# Designing a two-helix minibinder against a response regulator receiver domain

## The surface under the binder

The binder covered a largely hydrophobic patch on one face of the target, formed by neighbouring helices and edged by loops that carry polar and charged groups. The target was a response regulatory domain-containing protein, a member of the family of bacterial signalling domains that are typically switched by phosphorylation of an aspartate. The binder was a minibinder of 63 residues with two helices facing the target.

Target sequence: MADPTSTTTPKPRVLVADDEQVIANTLAIILNQAGFEARAVFSGEKAVESLDSFQPDMLISDVIMTGMTGIEAAIITRNKLPKCKILLFSGQAATADLLEKARTQGHEFEILAKPVHPTDLLAKLRG

Starting design: QKKKKKKLEEYFEELMTLMELLPYLFELFEKSDDGTSEEIKKIIVKLIKKVVEIFKKIIKLLQ

Folding the sequences together gives this model.
Amino acid sequence: MADPTSTTTPKPRVLVADDEQVIANTLAIILNQAGFEARAVFSGEKAVESLDSFQPDMLISDVIMTGMTGIEAAIITRNKLPKCKILLFSGQAATADLLEKARTQGHEFEILAKPVHPTDLLAKLRG
Amino acid sequence: QKKKKKKLEEYFEELMTLMELLPYLFELFEKSDDGTSEEIKKIIVKLIKKVVEIFKKIIKLLQ
Repeated sequence: MADPTSTTTPKPRVLVADDEQVIANTLAIILNQAGFEARAVFSGEKAVESLDSFQPDMLISDVIMTGMTGIEAAIITRNKLPKCKILLFSGQAATADLLEKARTQGHEFEILAKPVHPTDLLAKLRG
Repeated sequence: QKKKKKKLEEYFEELMTLMELLPYLFELFEKSDDGTSEEIKKIIVKLIKKVVEIFKKIIKLLQ
């Protein structure tokens, strides 16, 4: 048991995608302070591009983003990293149709309703 | 008319998310050492500026 160096337990890696940069950055800071290793990206395309290099354990994403939607990014993420936990932020009327369409196509995701409460977010990621 | 109402709902949802995040940033600011607190302060300022921007967009939409 006499190890001259200590090893740190790996923090779960969380990729946060939101094209509103202040939101993505704020969520990443909250998560980093809560014991995660979080990175913010500001598009679905960047989220997908980051999968190989960052290897996230979790993706949290807004559904509506300029360009690639969070649903599209989530589908790609599930295909590339099947163990990655995925959580989508959903507004009420703006996203309900998109989520139902994805569901009828065989894609169902865990949802956190807007407005985003950090306590609820942390509970979802830990649970 | 319906397009305006949909845009207003989008602004309101964004505004509410920012307002829910702000108290957590203030709590982190108060609990952190001086170096970390300075970085968190910069983020609080950016968040508040975004809130002001959204209020301006709402006012313009309603005029």

The centre of the patch was formed by the target's I23, T26, I29, I30 and P118, with V22 on one side and Q33 at one end. The target's E20, K114, P115, V116 and H117 lay along the rim. Helix 1 of the binder supplied most of the contacts: L18 and L21 met I23, L21 also reached T26 and P118, L25 met T26, and L28 lay against I30 and Q33. Helix 2 added I43 against I29, L47 against V22, and K50, which formed a salt bridge with the target's E20.

The structures and binding effects reported here were all computed; none was measured. Whether any of these designs binds in reality is unknown.

## Helix 2 and the central patch

The first variant carried G35K/K42R/K46Q, all on helix 2. G35 and K42 had no lasting contact with the target, and K46 only grazed the target's V22. The variant was predicted to bind better than the starting design, and all three substitutions were carried forward. Q46 now lay lightly against N25 as well as V22, while K35 and R42 still made no direct contact. Glutamine is polar but uncharged, which may suit the neighbourhood of N25, yet the contacts explained the gain only thinly and the three changes were not separated.

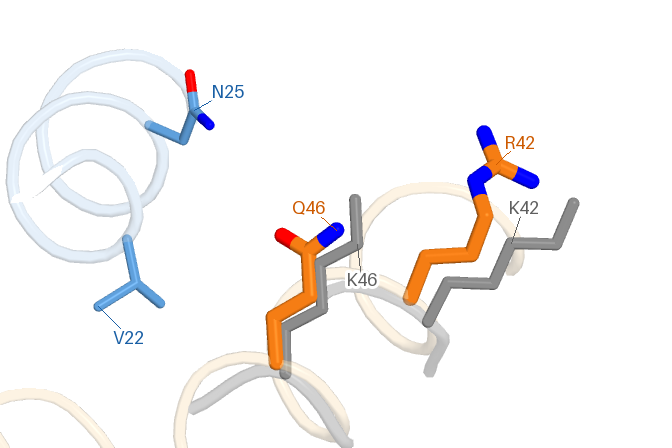
Close-up of K46Q and K42R with target residues V22 and N25; the old side chains are gray, the new ones orange and the target's residues blue. Each close-up shows one of several predicted models, with close polar atoms joined by dashes; the description keeps to bonds found in a majority of the models.

The next variant, L18F/Y24F/L25S/T36G, changed three helix 1 residues and one on helix 2. In the best design so far, L18 touched the target's I23, Y24 touched I30 and P118, L25 touched T26, and T36 touched Q33. The variant came out behind in the prediction and was set aside. F18 gained contacts with the target's E20 and V22, and F24 kept those of the tyrosine, but S25 made only a slight contact with T26 and G36 made none. The small, polar serine probably filled the space over T26 poorly, although the combination does not show which change did the harm.

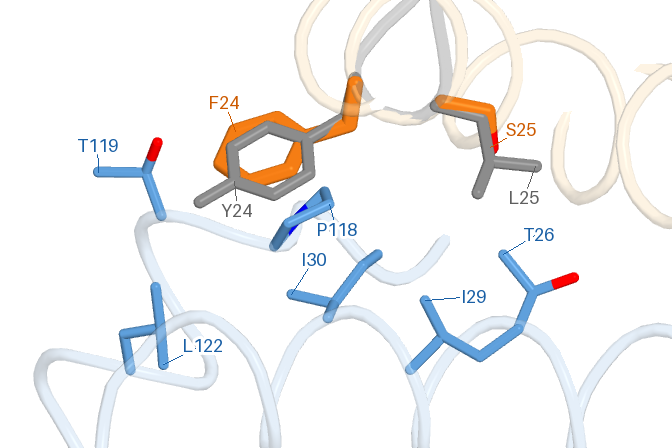
Close-up of Y24F and L25S with target residues T26, I29, I30, P118, T119 and L122.

A single substitution on helix 2, I43V, followed. I43 sat against the target's T26 and I29, in the middle of the patch. Predicted affinity was essentially unchanged, so isoleucine was retained. V43 touched the same two residues. Valine is slightly smaller but equally nonpolar, which probably explains why the exchange cost so little.

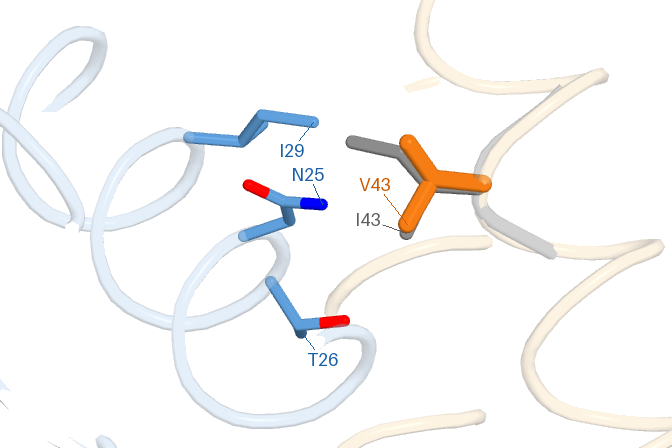
Close-up of I43V with target residues N25, T26 and I29.

## The polar rim and the start of helix 1

The variant E20M/L25N/E39Y/K50Y altered both helices at once. The binder's E20 made a hydrogen bond to the target's H117, L25 touched T26, E39 touched I29, and K50 paired with the target's E20 while also lying against V22. By the model, this variant was far less likely to bind, and none of it was kept. The prediction gave no dependable placement for the new side chains, so their contacts cannot be described. One plausible contribution was the loss of the positive charge at position 50 opposite the target's acidic E20, but the four changes were never separated.

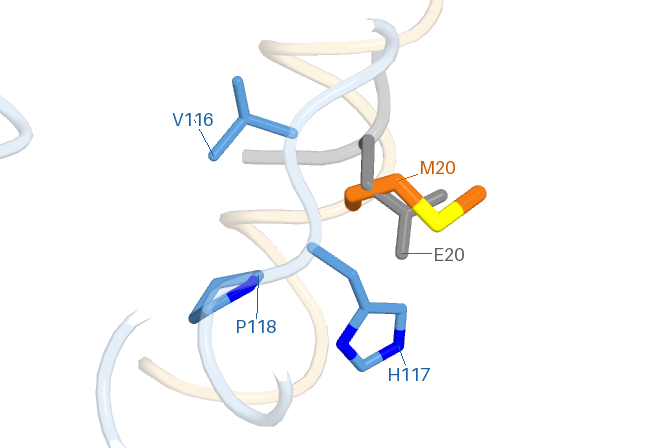
Close-up of E20M with target residues V116, H117 and P118.

Near the start of helix 1, K6E reversed a charge. K6 had only a glancing contact with the target's A94. The prediction hardly moved, and lysine stayed in the best design so far. E6 had no lasting contact with the target. With so little interaction there to begin with, the sign of the charge probably mattered little.

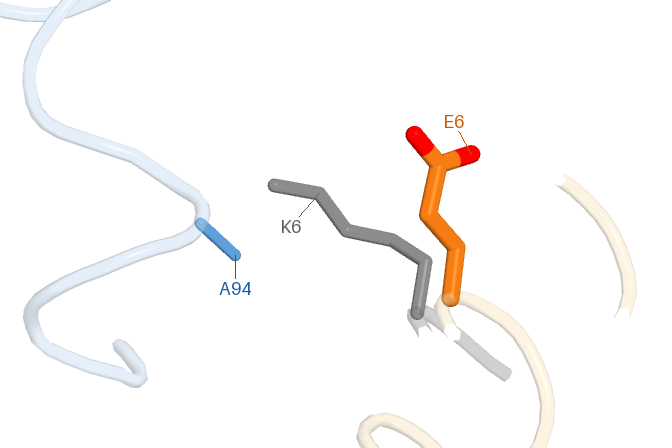
Close-up of K6E with target residue A94.

Further along helix 1, E14L replaced an acid with a hydrophobic residue. E14 lay against the target's E20, placing two negative charges close together. The variant came out ahead in the prediction, and L14 was carried forward. The leucine still touched the target's E20 and now reached I23 too; nearby, E13 gained a contact with K114 and T17 one with I23. Because this was a single change, the gain can be assigned to it. Relief of like-charge repulsion, together with added hydrophobic contact, is the likely reason.

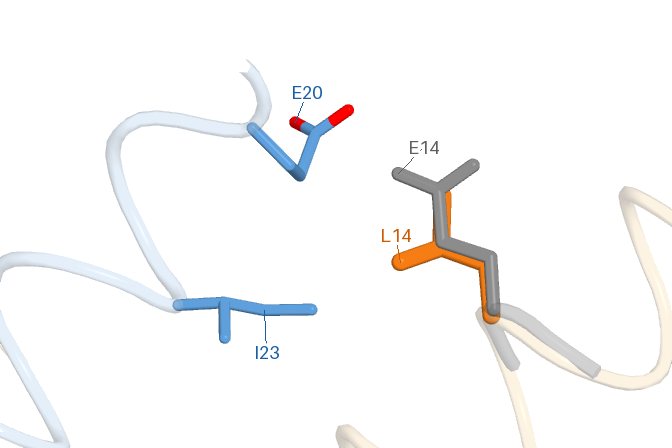
Close-up of E14L with target residues E20 and I23.

## The turn and the far end of helix 1

D34G fell at the start of helix 2, close to the turn between the helices. D34 had no lasting contact with the target. Predicted affinity stayed level, and the aspartate was retained. G34 made no contact either, so nothing at the interface was gained or lost directly.

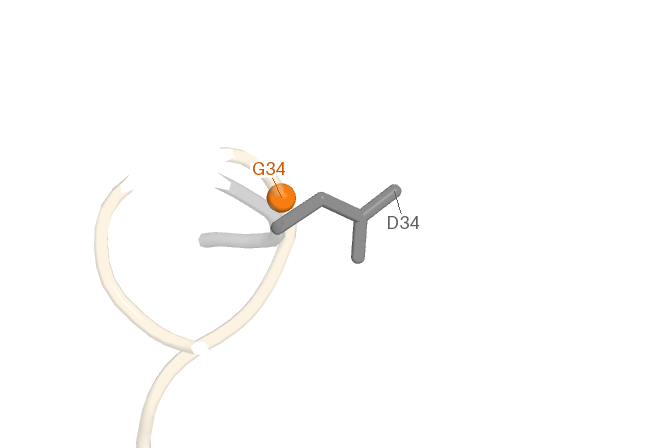
Close-up of D34G, where no target residue is close enough to be drawn.

The variant L18M/L21F/L28A/E39R returned to the hydrophobic patch. L18 touched the target's I23, L21 touched T26 and P118, L28 touched I30 and Q33, and E39 made a slight contact with I29. This combination was predicted to bind worse and was not adopted. F21 spread over more of the patch, adding I23, L27, I30 and V116, but M18 touched I23 only weakly and A28 lost I30. L14 also lost its contact with the target's E20, and T17 its contacts with I23 and P115. The larger aromatic ring may have disturbed its neighbours, so more contact at one position did not amount to a better predicted interface.

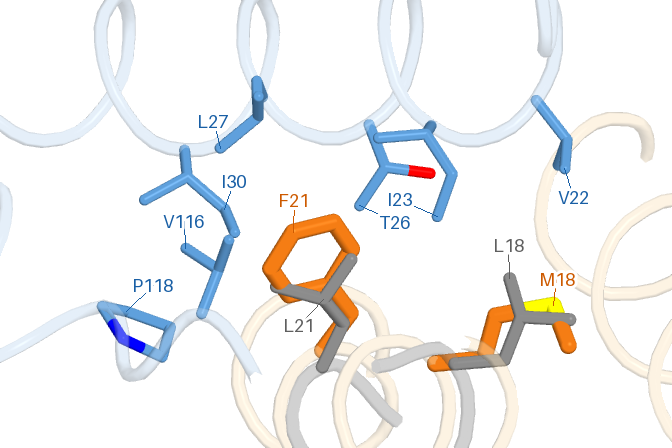
Close-up of L21F and L18M with target residues V22, I23, T26, L27, I30, V116 and P118.

L28M then tested one of these positions alone. L28 lay against the target's I30 and Q33. The model saw no real difference, and leucine remained. M28 kept both contacts and added I29. Methionine is similar in size and also nonpolar, which fits the neutral result.

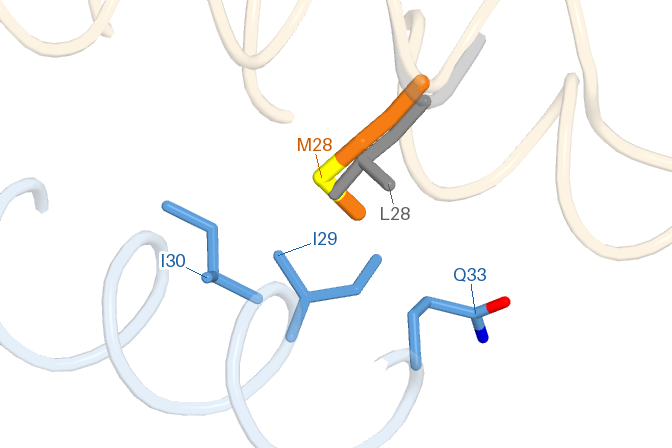
Close-up of L28M with target residues I29, I30 and Q33.

## Along helix 1

K6R kept the positive charge at position 6, where lysine grazed the target's A94. The variant was about as likely to bind as the best design so far, by the model, and was not taken up. R6 made no lasting contact. As with glutamate at this position, the small effect is consistent with a site at the margin of the interface.

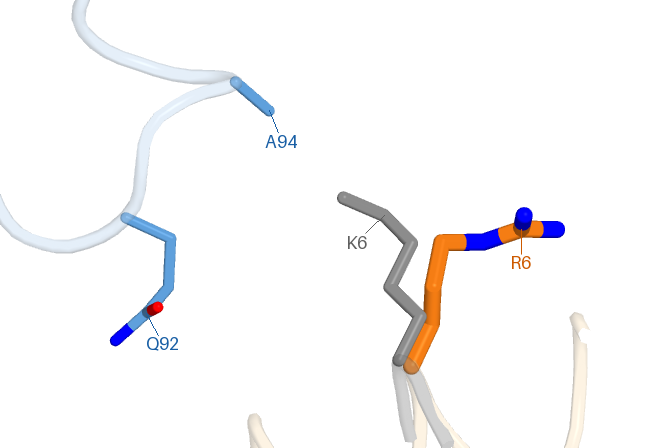
Close-up of K6R with target residues Q92 and A94.

The same substitution reappeared in K6R/L21M/Y24N/L25I. Besides K6 near A94, the old residues were L21 against the target's T26 and P118, Y24 against I30 and P118, and L25 against T26. Predicted affinity decreased sharply, and the variant was dropped. M21 gained I23 and L27, but N24 lost I30, and I25 touched I29 instead of T26. Replacing the large aromatic tyrosine with a small polar asparagine probably weakened the hydrophobic contact, though the separate shares of positions 21, 24 and 25 remain unknown. K6R was neutral when tested alone.

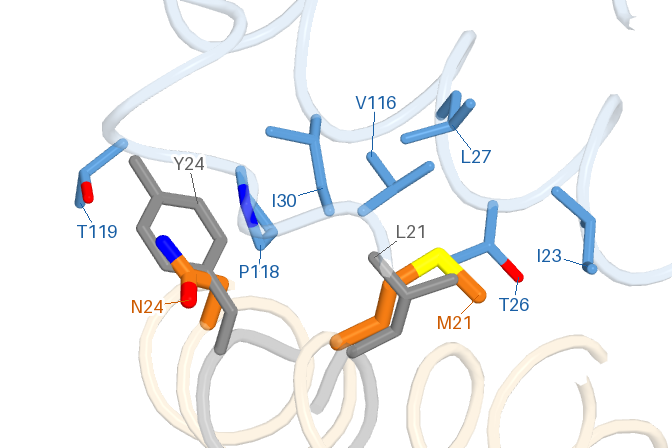
Close-up of L21M and Y24N with target residues I23, T26, L27, I30, V116, P118 and T119.

E10G removed a charged side chain from helix 1. E10 had no lasting contact with the target. The prediction was almost the same as before, and glutamate was kept. G10 made no contact either, so the interface offered no direct reason for a change.

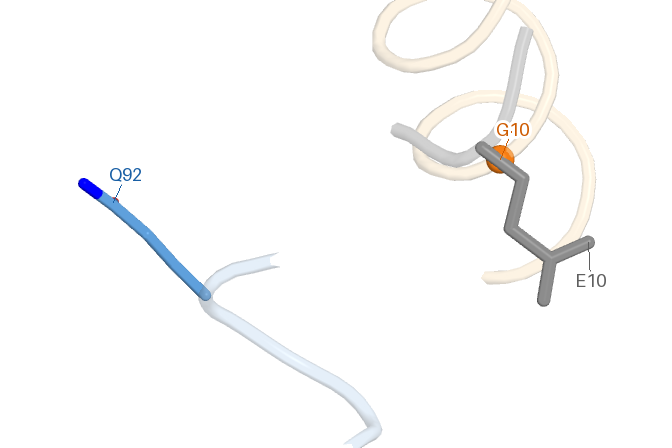
Close-up of E10G with target residue Q92.

## The V116–H117 edge and the T26 side

The variant E20N/E30K/L47N/V51I changed two contact residues and two that did not touch the target. The binder's E20 was hydrogen-bonded to H117, and L47 lay against V22; E30 and V51 had no lasting contact. The variant was more likely to bind, by the model, and all four substitutions entered the best design so far. The side chain of N20 made a hydrogen bond to the backbone of the target's V116 and still touched H117. N47 kept V22 and added a hydrogen bond to T26. Asparagine is polar and uncharged, which may suit these mixed surroundings, but the gain belongs to the group as a whole.

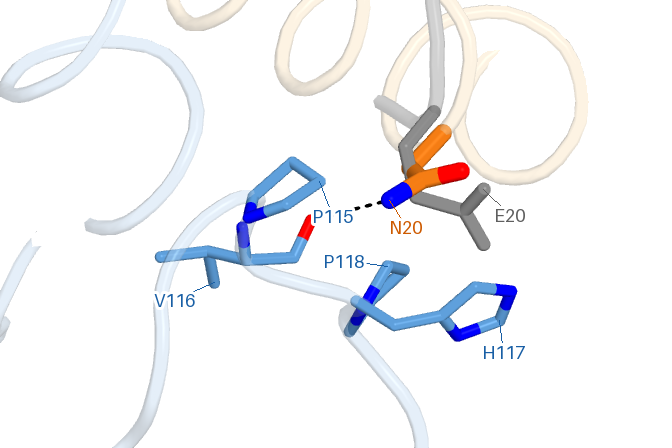
Close-up of E20N with target residues P115, V116, H117 and P118.

K49E reversed a charge on helix 2. K49 had no lasting contact with the target. Predicted affinity was again about level, and lysine was retained. E49 made no contact, although the modelled contact between the neighbouring N47 and V22 disappeared. That loss had no visible effect on the outcome, a reminder that a single contact can be a weak guide.

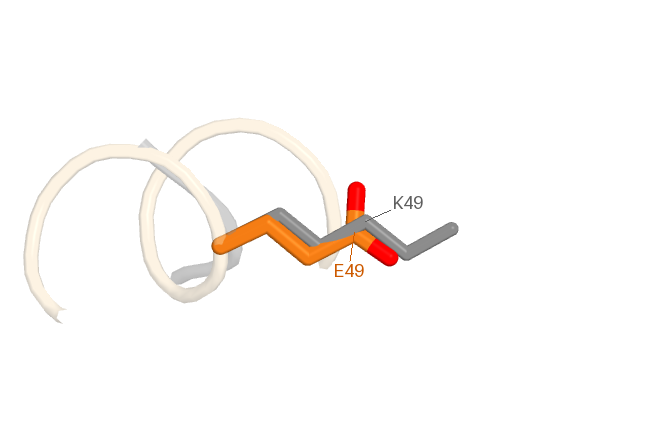
Close-up of K49E, where no target residue is close enough to be drawn.

K6R/L28M/I43V combined three substitutions already examined singly. By this stage K6 had no lasting contact, L28 touched the target's I30 and Q33, and I43 touched T26 and I29. Together they left the prediction essentially where it was, and none was carried forward. M28 again added I29, V43 kept both of its contacts, and R6 made none. Similar size and unchanged nonpolar character at positions 28 and 43 probably account for the tolerance.

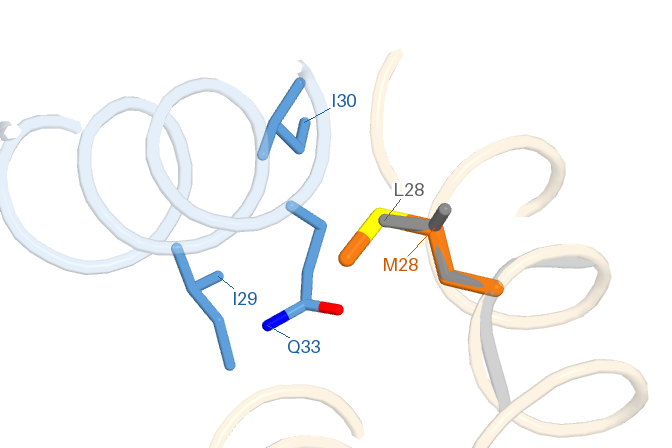
Close-up of L28M with target residues I29, I30 and Q33.

## V22, T26 and the P115 rim

N47S tested position 47 by itself. N47 touched the target's V22 and was hydrogen-bonded to T26. The variant was predicted to bind worse, and asparagine stayed. S47 made only slight contacts with V22 and T26, without the hydrogen bond. N20 also lost its contact with V116, and K50 its contact with V22, while I43 gained N25. Serine is shorter than asparagine and probably could not reach T26 as well.

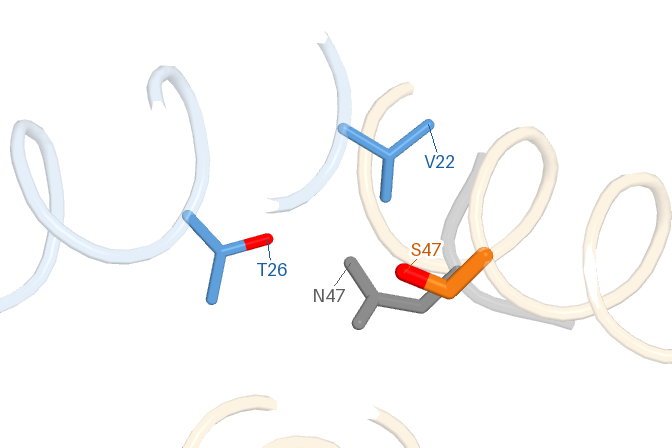
Close-up of N47S with target residues V22 and T26.

On helix 1, M16K exchanged a nonpolar side chain for a charged one. M16 lay against the target's P115. The variant ran level with the best design so far in the prediction, and methionine was kept. K16 still touched P115, while L18 lost its contact with I23. The long carbon chain of lysine can probably replace methionine against a proline at the rim.

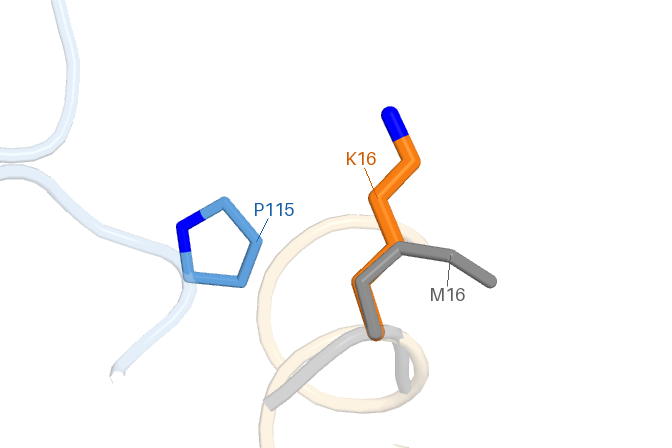
Close-up of M16K with target residue P115.

## The assembled interface

The overall best was therefore the design that entered the M16K comparison unchanged. It carried E14L, E20N, E30K, G35K, K42R, K46Q, L47N and V51I, and its predicted affinity was much higher than that of the starting design.

Final design: QKKKKKKLEEYFELLMTLMNLLPYLFELFKKSDDKTSEEIKRIIVQNIKKIVEIFKKIIKLLQ

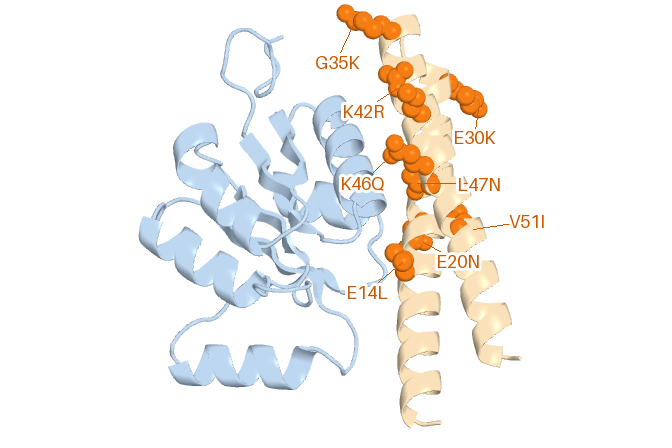
The whole final complex, with the target in pale blue, the binder in pale orange and the side chains that differ from the start shown as orange spheres.

## What this target wants from a binder

The predictions favor a continuous nonpolar strip on helix 1, with L18, L21, Y24, L25 and L28 facing the target's I23, T26, I30 and P118. I43 on helix 2 completes it against T26 and I29. Methionine at 28 and valine at 43 were tolerated. Polar replacements at 24 and 25 appeared only in combinations that fared worse, as did phenylalanine or methionine at 18 and 21, so caution is advised there without blaming any one change.

Around the rim, charge and polarity matter. Position 14 favors leucine over glutamate beside the target's E20, the clearest single gain. Position 50 carries a lysine that pairs with that same acid; its replacement by tyrosine was tried only within a combination that fared far worse. Position 47 favors asparagine over serine, in keeping with a side chain long enough to bond to T26. Asparagine at 20 suits the V116–H117 edge in the model, but its own share of the gain is unproven. Position 16 needs only a long side chain against P115, since methionine and lysine performed alike.

Positions 6, 10, 34 and 49 tolerated the changes tried and offer little leverage. The predictions favor avoiding an acid next to the target's E20, shortened side chains at 47, and several simultaneous changes in the nonpolar strip, even when one of them adds contacts.